Nanobody variants against 3-hydroxyacyl-CoA dehydrogenase

The target is 3-hydroxyacyl-CoA dehydrogenase from Betaproteobacteria.

Target sequence, possibly one domain of the protein: MSNFIVRKVAVLGAGVMGAQIAAHCVNAKVPVVLFDLPAKEGPKNGIVLKAIEGLKKLSPAPLGNKDDAACIEVANYDDHLELLKGCDLIIEA

Starting nanobody, numbered sequentially along the chain rather than by an antibody scheme: EVQLVESGGGVVQPGGSLRLSCAASGFLSNVIMSYWYRQAAGIERELIAAIFSDGATLYVDSVKGRFTISRDNSENTMYLQMNSLRAEDTGLYYCATLERVSEGDWPFKWGQGTLVTVSS

This is the structural model for those sequences.
């Protein structure tokens, strides 16, 4: 367990906690990608996209600006595992 | 080198309470997020609670209502108040912080852990 510099965060799991962690990364201008399983129907990133839409309904709002939801990079474990190579910190939510 | 130091762990009976502390041994200037993780034997470390710079808090369902995360910025210390402890809460508890020093400089710090044992 050593200290290090983070340049990009990956959040694994787009439940309520994971999505909110990703939102607070964006508020602090920390680059972040949010992962979950691919959706079985519809867009493959649909689970993550739904979680991000859910952030807009929370009170108090986790995003300082709702439009910053677009700054959360979306991913799934089938298509986007290569993105983890660019992430210095992986948070399993 | 600056490290996070957890303390306050121990042996406690079910239903008991403990307060964990996470203190910096040096400067923490701009903490974005602070976390508590726990690790039971044979299980991967799990995130259980977080507190953000604006004071917002998050908890996993298994600890919600029983645990409270808080921060005292004047003492560079984060706390986890654990009430109504259960045997399943046994494990090694770690704190972690993500800071912003400047754009592109986001130090992550991780403690050594403090052991909590809940047993009758």
């Amino acid at each position: 367990m050593s200290n290090f510099i983070v340049r990009k965060v990956a959040v694994l799991g787009a439940g309520v906690m994971g999505a909110q962690i990703a939102a607070h990364c964006v508020n602090a201008k920390v680059p972040v990608v949010l992962f979950d399983l691919p959706a079985k129907e519809g867009p493959k990133n649909g689970i993550v996209l739904k979680a991000i839409e859910g952030l807009k309904k929370l009170s108090p709002a986790p995003l300082g600006n709702k439009d910053d939801a677009a700054c959360i990079e979306v991913a799934n474990y089938d298509d986007h595992l290569e993105l983890l190579k660019g992430c210095d910190l992986i948070i399993e939510a | 080198e600056v490290q996070l130091v957890e303390s306050g762990g121990g042996v406690v009976q079910p239903g008991g309470s403990l307060r964990l502390s996470c203190a910096a041994s040096g400067f923490l200037s701009n903490v974005i997020m602070s976390y508590w993780y726990r690790q039971a034997a044979g299980i991967e470390r799990e995130l259980i609670a977080a507190i953000f710079s604006d004071g917002a808090t998050l908890y996993v369902d298994s600890v919600k209502g029983r645990f409270t995360i808080s921060r005292d910025n004047s003492e560079n210390t984060m706390y986890l108040q654990m009430n109504s402890l259960r045997a399943e809460d046994t494990g090694l508890y770690y704190c972690a912080t993500l800071e912003r020093v400047s754009e592109g400089d986001w130090p992550f710090k991780w403690g050594q852990g403090t052991l909590v044992t809940v047993s009758s």

Nothing here rests on a binding measurement; every structure and outcome is a prediction.

Problem: D54, in the binder's CDR2, only grazes the target's helical residue H24. What does the mutation D54H do?

Solution: It is predicted to be deleterious, and the starting design remains the running best. The variant has no reliably modelled pose. So faint an original contact explains little, though the larger ring may be hard to fit beside target H24.

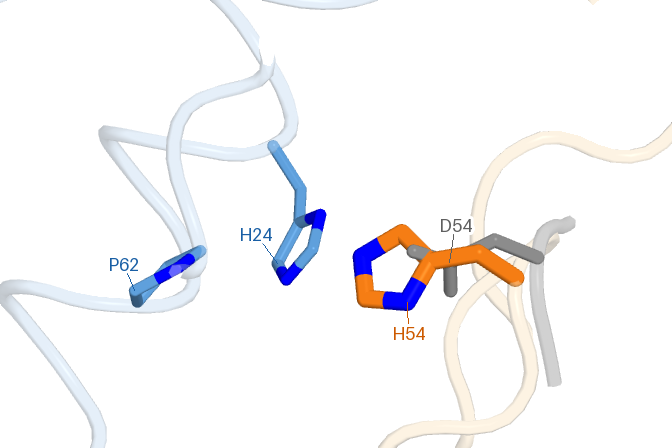
D54H near target H24 and P62, with the old side chain gray, the new one orange and target residues blue. Throughout, dashed lines are the polar contacts of just the one model drawn; the text counts only contacts that most of the models share.

Problem: W106 in CDR3 makes a backbone-to-backbone hydrogen bond with target V6 and lies against target V6, R7, K29, V30 and P31. How does W106G fare?

Solution: It underperforms the running best in silico, and its placement on the target is uncertain. Glycine could still make the backbone bond, so the likely costs are the loss of the broad indole surface and a floppier loop.

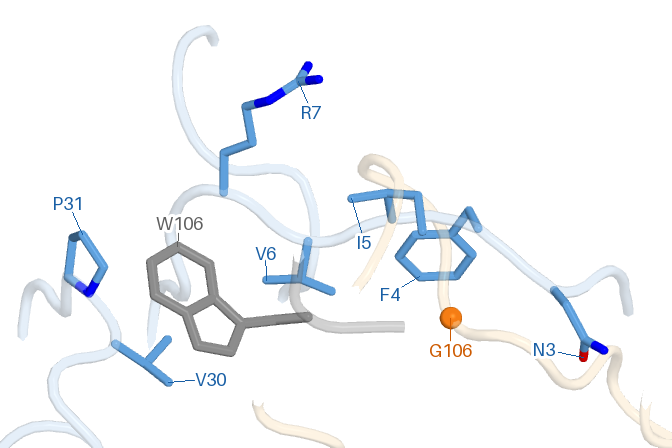
W106G laid onto the earlier design's pose, with target N3 through R7, V30 and P31.

Problem: F52 in CDR2 rests on I21 and H24 of the target's helix. What follows from F52T?

Solution: The modelled interaction gets weaker, and no trustworthy pose emerges. A phenyl ring can span residues on neighboring turns of a helix, and threonine is probably too short and polar to do the same.

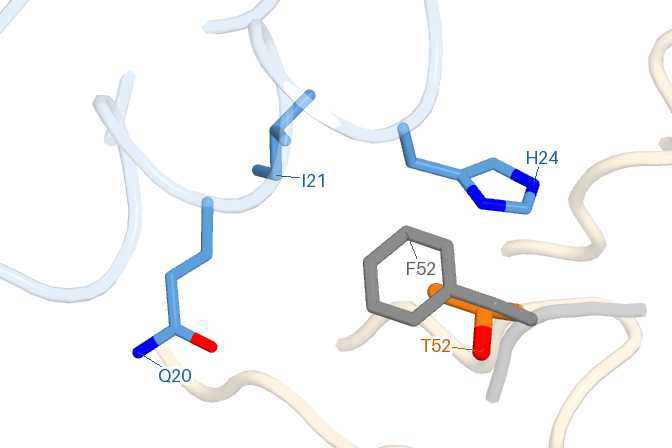
F52T beside target Q20, I21 and H24.

Problem: M33 in CDR1 also touches target I21. What is the effect of M33K?

Solution: The mutation is computed to be unfavorable, leaving the binder without a well-defined position. Lysine has a similar reach to methionine, but its charged tip would presumably have to give up water beside an isoleucine that offers nothing in return.

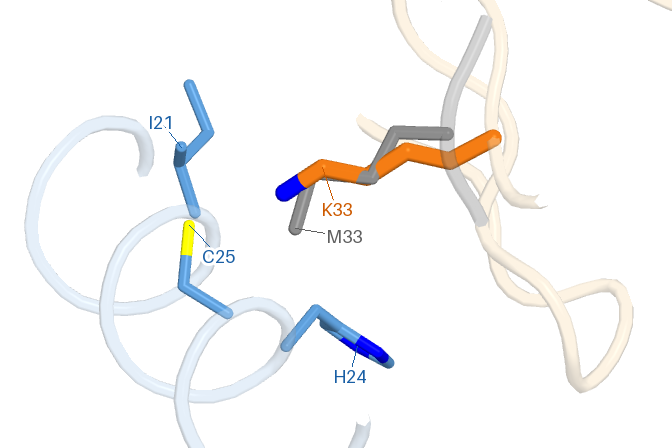
M33K superimposed on the earlier design's pose, with target I21, H24 and C25.

Problem: F108 in CDR3 pairs its backbone with that of target F4 and packs against target F4 and L89. How does F108R compare with the running best?

Solution: It is inferior by the score, and the complex cannot be modelled with confidence. Both target partners are nonpolar, so a charged guanidinium group is likely a poor substitute for the ring.

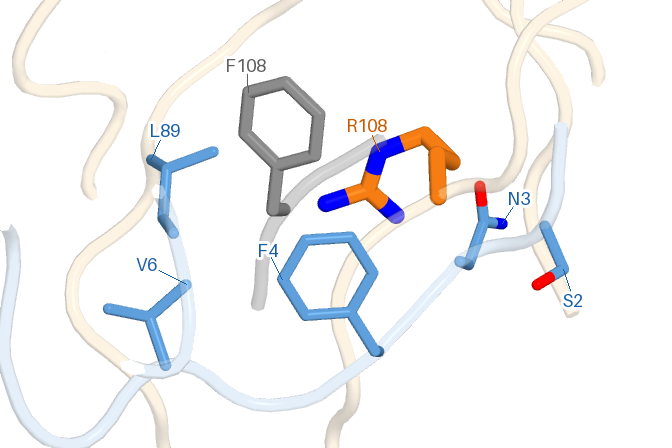
F108R laid onto the earlier design's pose, near target F4, V6 and L89.

Problem: F108V puts a small hydrophobic side chain in place of the binder ring that contacts target F4 and L89. What happens?

Solution: This step is predicted to be deleterious, with no dependable pose to inspect. Hydrophobicity alone appears insufficient, perhaps because valine cannot reach across both target residues.

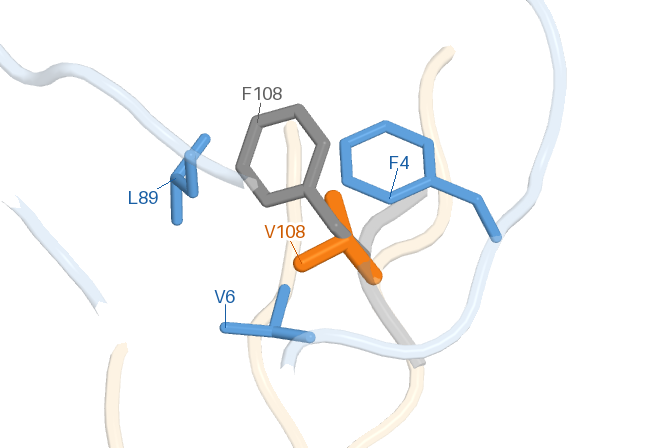
F108V with target F4, V6 and L89.

Problem: Isoleucine is one carbon larger than valine. How does F108I do at the same binder position, facing target F4 and L89?

Solution: It underperforms the starting design in silico, and its binding geometry is unresolved. Together with the valine result, this suggests that the site prefers a long, flat ring to a side chain that branches close to the backbone.

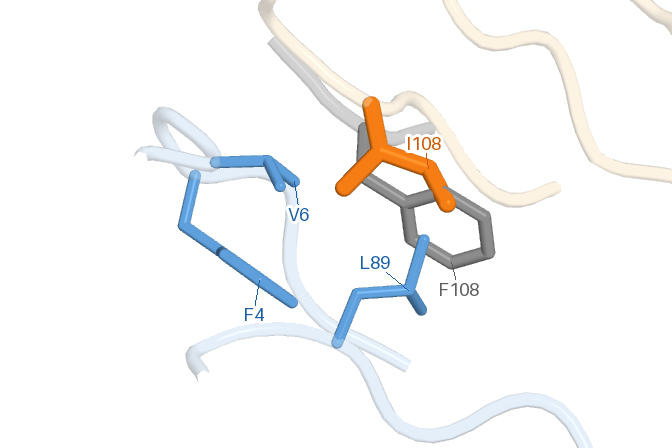
F108I with target F4, V6 and L89.

Problem: F108Y adds a hydroxyl to the binder ring lying against target F4 and L89. What does it change?

Solution: The modelled interaction gets much stronger, and F108Y is carried forward in the new running best. Y108 keeps the backbone hydrogen bond and both packing partners, and now touches target V6 as well. The likely benefit is a fuller fit of the ring against this nonpolar cluster. No hydrogen bond from the hydroxyl to the target is seen, so the contacts only partly explain the size of the gain.

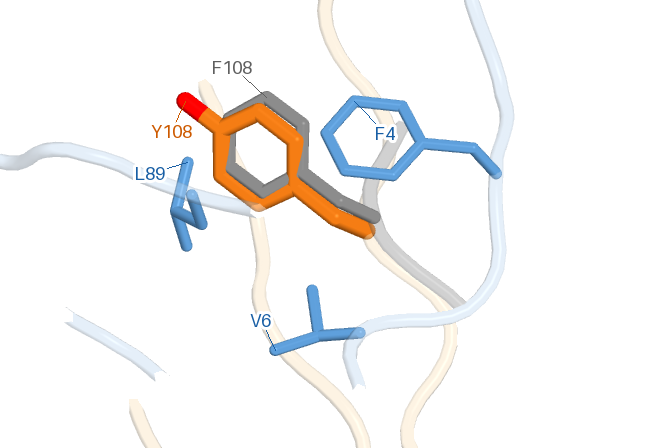
F108Y with target F4, V6 and L89.

Problem: In the running best, binder W106 pairs backbones with target V6, covers target V6, K29, V30 and P31, and hydrogen-bonds to the backbone of target A28. What comes of W106Y?

Solution: It is computed to be unfavorable, so tryptophan stays. Y106 retains the backbone pairing, lies against target V6, R7, V30 and P31, and bonds to the backbone of target K29 instead of A28. These similar contacts do not clearly explain the loss; the larger indole may simply fill the site better.

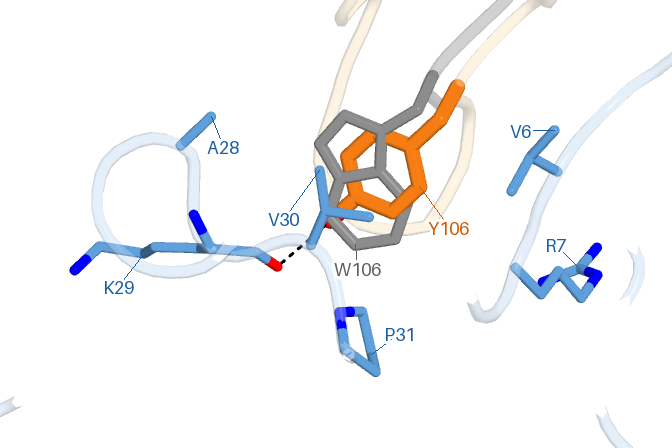
W106Y among target V6, R7 and A28 through P31.

Problem: L58 in CDR2 leans on M17 and Q20 of the target's helix. What does trimming it with L58A do?

Solution: The variant outperforms the running best in silico and replaces it. A58 contacts only target M17, but binder F52 now reaches target Q20, and binder L47 reaches target A93. A smaller side chain plausibly lets its neighbors settle against the target, so giving up a local contact can help the interface as a whole.

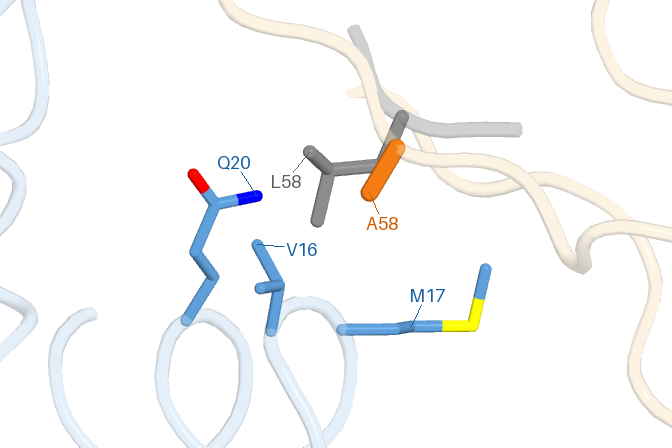
L58A beside target V16, M17 and Q20.

Problem: Binder D54 now brushes target H24, P60 and A61. How does D54L fare?

Solution: It is predicted to be strongly deleterious, and no credible pose is found. As with histidine, extra bulk may be the trouble at this spot between the target's helix and loop. Leucine would also replace a readily hydrated group with a greasy one.

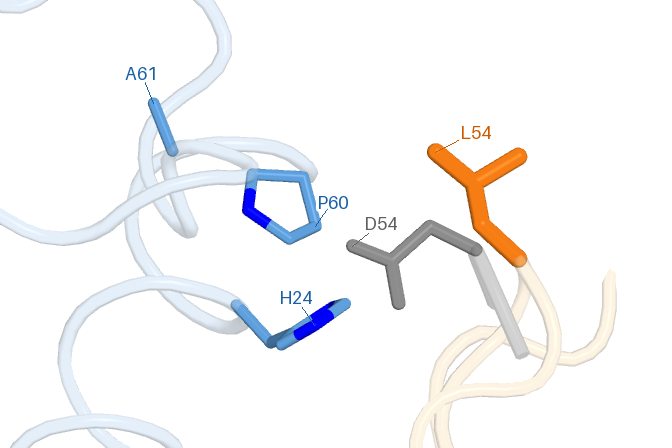
D54L near target H24, P60 and A61.

Problem: Binder Y108 bonds to the backbone of target F4 and sits against target F4, V6 and L89. What is the result of Y108D?

Solution: The variant is far inferior by the score and cannot be placed with any certainty. Aspartate removes the ring and brings a negative charge to a hydrophobic cluster. That fits the inference from arginine, valine and isoleucine that this position needs an aromatic side chain.

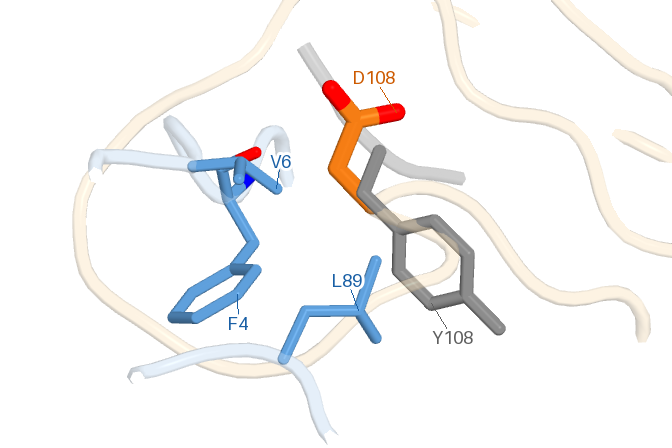
Y108D overlaid on the earlier design's pose, with target F4, V6 and L89.

Problem: Y35 in CDR1 presses against I91 on a strand of the target. What does Y35L bring?

Solution: It is predicted to be beneficial and joins F108Y and L58A in the running best. L35 only skims target I91, while binder D54 now packs against target H24 and binder W110 gains a backbone hydrogen bond to target N3. The benefit seems indirect: removing the bulky ring may allow the nanobody to seat better elsewhere.

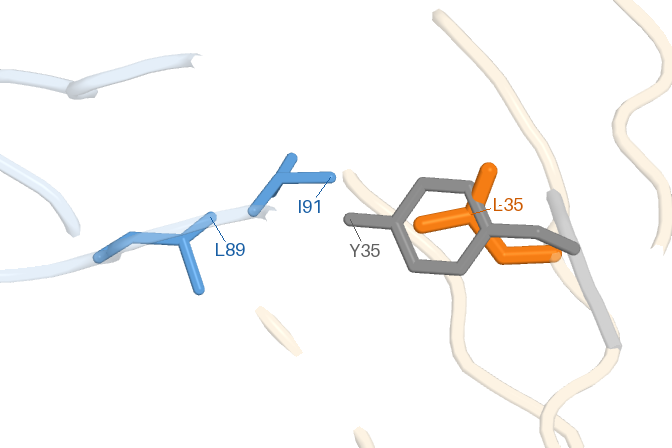
Y35L beside target L89 and I91.

Problem: A50 in CDR2 makes only glancing contact with target M17. What happens when A50L enlarges it?

Solution: The mutation is predicted to be neutral and is not kept. L50 packs against target M17 and I21, so there appears to be room for it. Why the added contact brings no gain is not evident from the model.

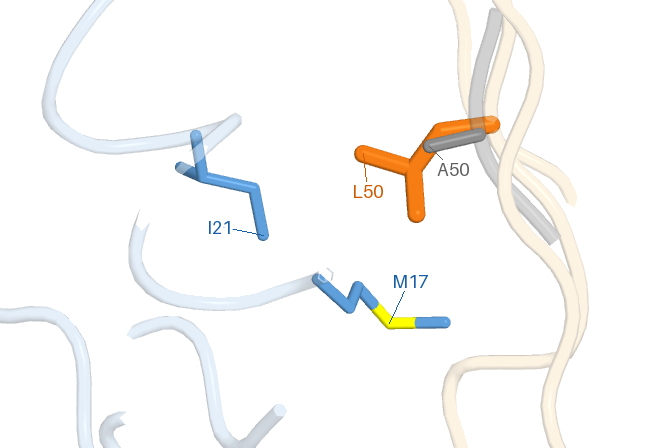
A50L beside target M17 and I21.

Problem: In the running best, binder D54 rests against target H24 and P60. How does D54S compare?

Solution: The two are about level by the score, and aspartate is retained. S54 just grazes target H24, and the hydrogen bond from binder E1 to target N3 disappears. The negative charge at position 54 seems dispensable when the replacement is small.

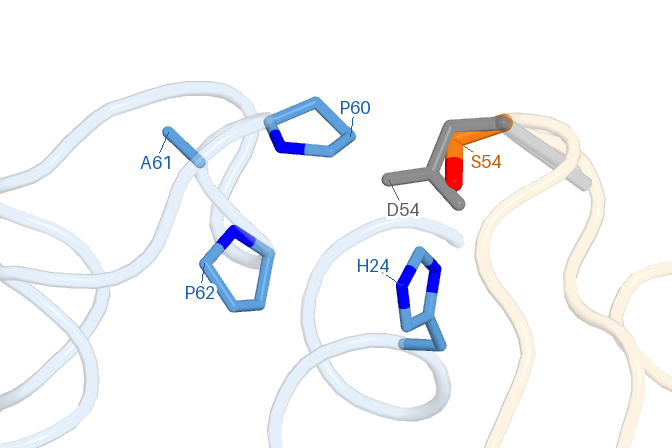
D54S near target H24, P60, A61 and P62.

Problem: D54G removes the binder side chain that meets target H24 and P60. What is the effect?

Solution: The modelled interaction is essentially unchanged, and the running best stands. G54 has no persistent contact with the target. Since glycine and serine are tolerated while histidine and leucine are not, this position probably contributes little but can get in the way when enlarged.

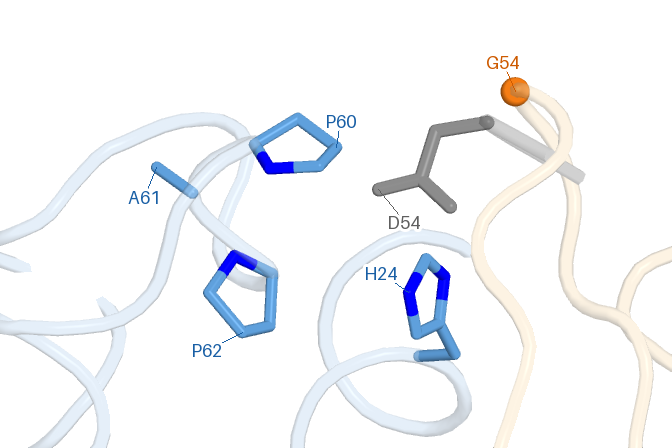
D54G near target H24, P60, A61 and P62.

Problem: Binder W106 still covers target V6, K29, V30 and P31 and bonds to the backbones of target V6 and A28. What does W106N, with its small polar amide, do?

Solution: It is computed to be highly unfavorable. N106 holds no lasting contact with the target, and the pose shifts. Binder Y37 gains a hydrogen bond to the backbone of target E92, binder Y108 meets target I91, and binder E44 is no longer near the like charge of target E92. However, binder E1 loses its bond to target N3, and binder I32 leaves target H24. The indole probably anchors the original arrangement, and the new contacts do not appear to make up for it.

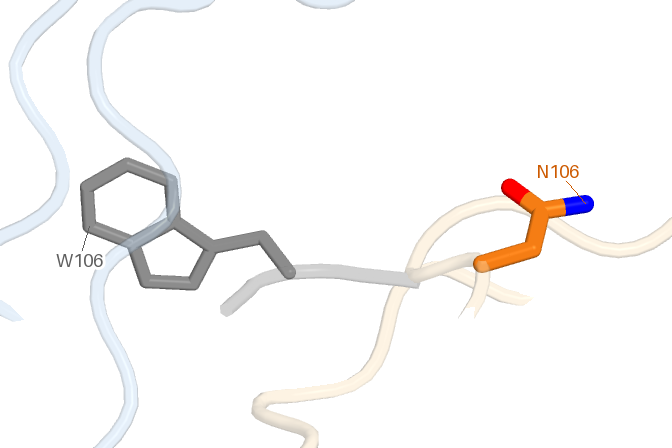
W106N with the old binder laid onto the new pose and no target residue near enough to draw.

The best design overall carries Y35L, L58A and F108Y. It is far superior to the start by the score, and its interface is predicted with confidence.

Final sequence: EVQLVESGGGVVQPGGSLRLSCAASGFLSNVIMSLWYRQAAGIERELIAAIFSDGATAYVDSVKGRFTISRDNSENTMYLQMNSLRAEDTGLYYCATLERVSEGDWPYKWGQGTLVTVSS

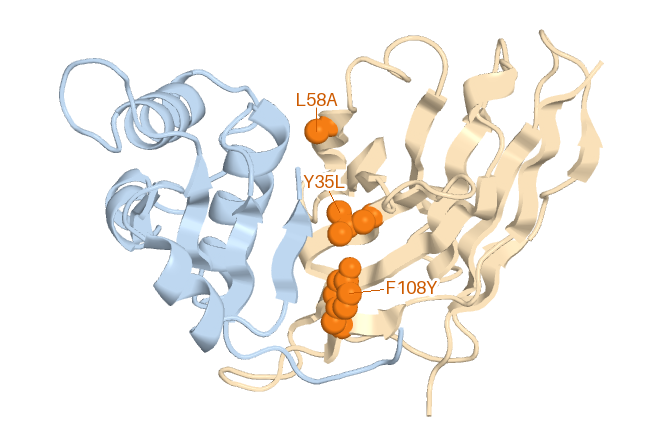
The whole final complex, with the target pale blue, the binder pale orange and side chains that differ from the start as orange spheres.

The predictions favor a binder whose CDR3 pairs its backbone with target F4 and V6 and presents two aromatic anchors. Tryptophan is preferred at 106, covering target V6 and the K29 to P31 loop, where even tyrosine falls short. Tyrosine is preferred at 108, against target F4, V6 and L89. Along the target's helix, the predictions favor binder F52 over threonine and M33 over lysine, consistent with a need for nonpolar cover around target I21.

Around these anchors, less bulk is often favored: alanine at binder position 58, leucine in place of tyrosine at 35, and aspartate, serine or glycine at 54. Position 50 accepts either alanine or leucine. The changes to avoid, as modelled, are shrinking the aromatic anchors, placing charge at 33 or 108, and putting a bulky side chain at 54.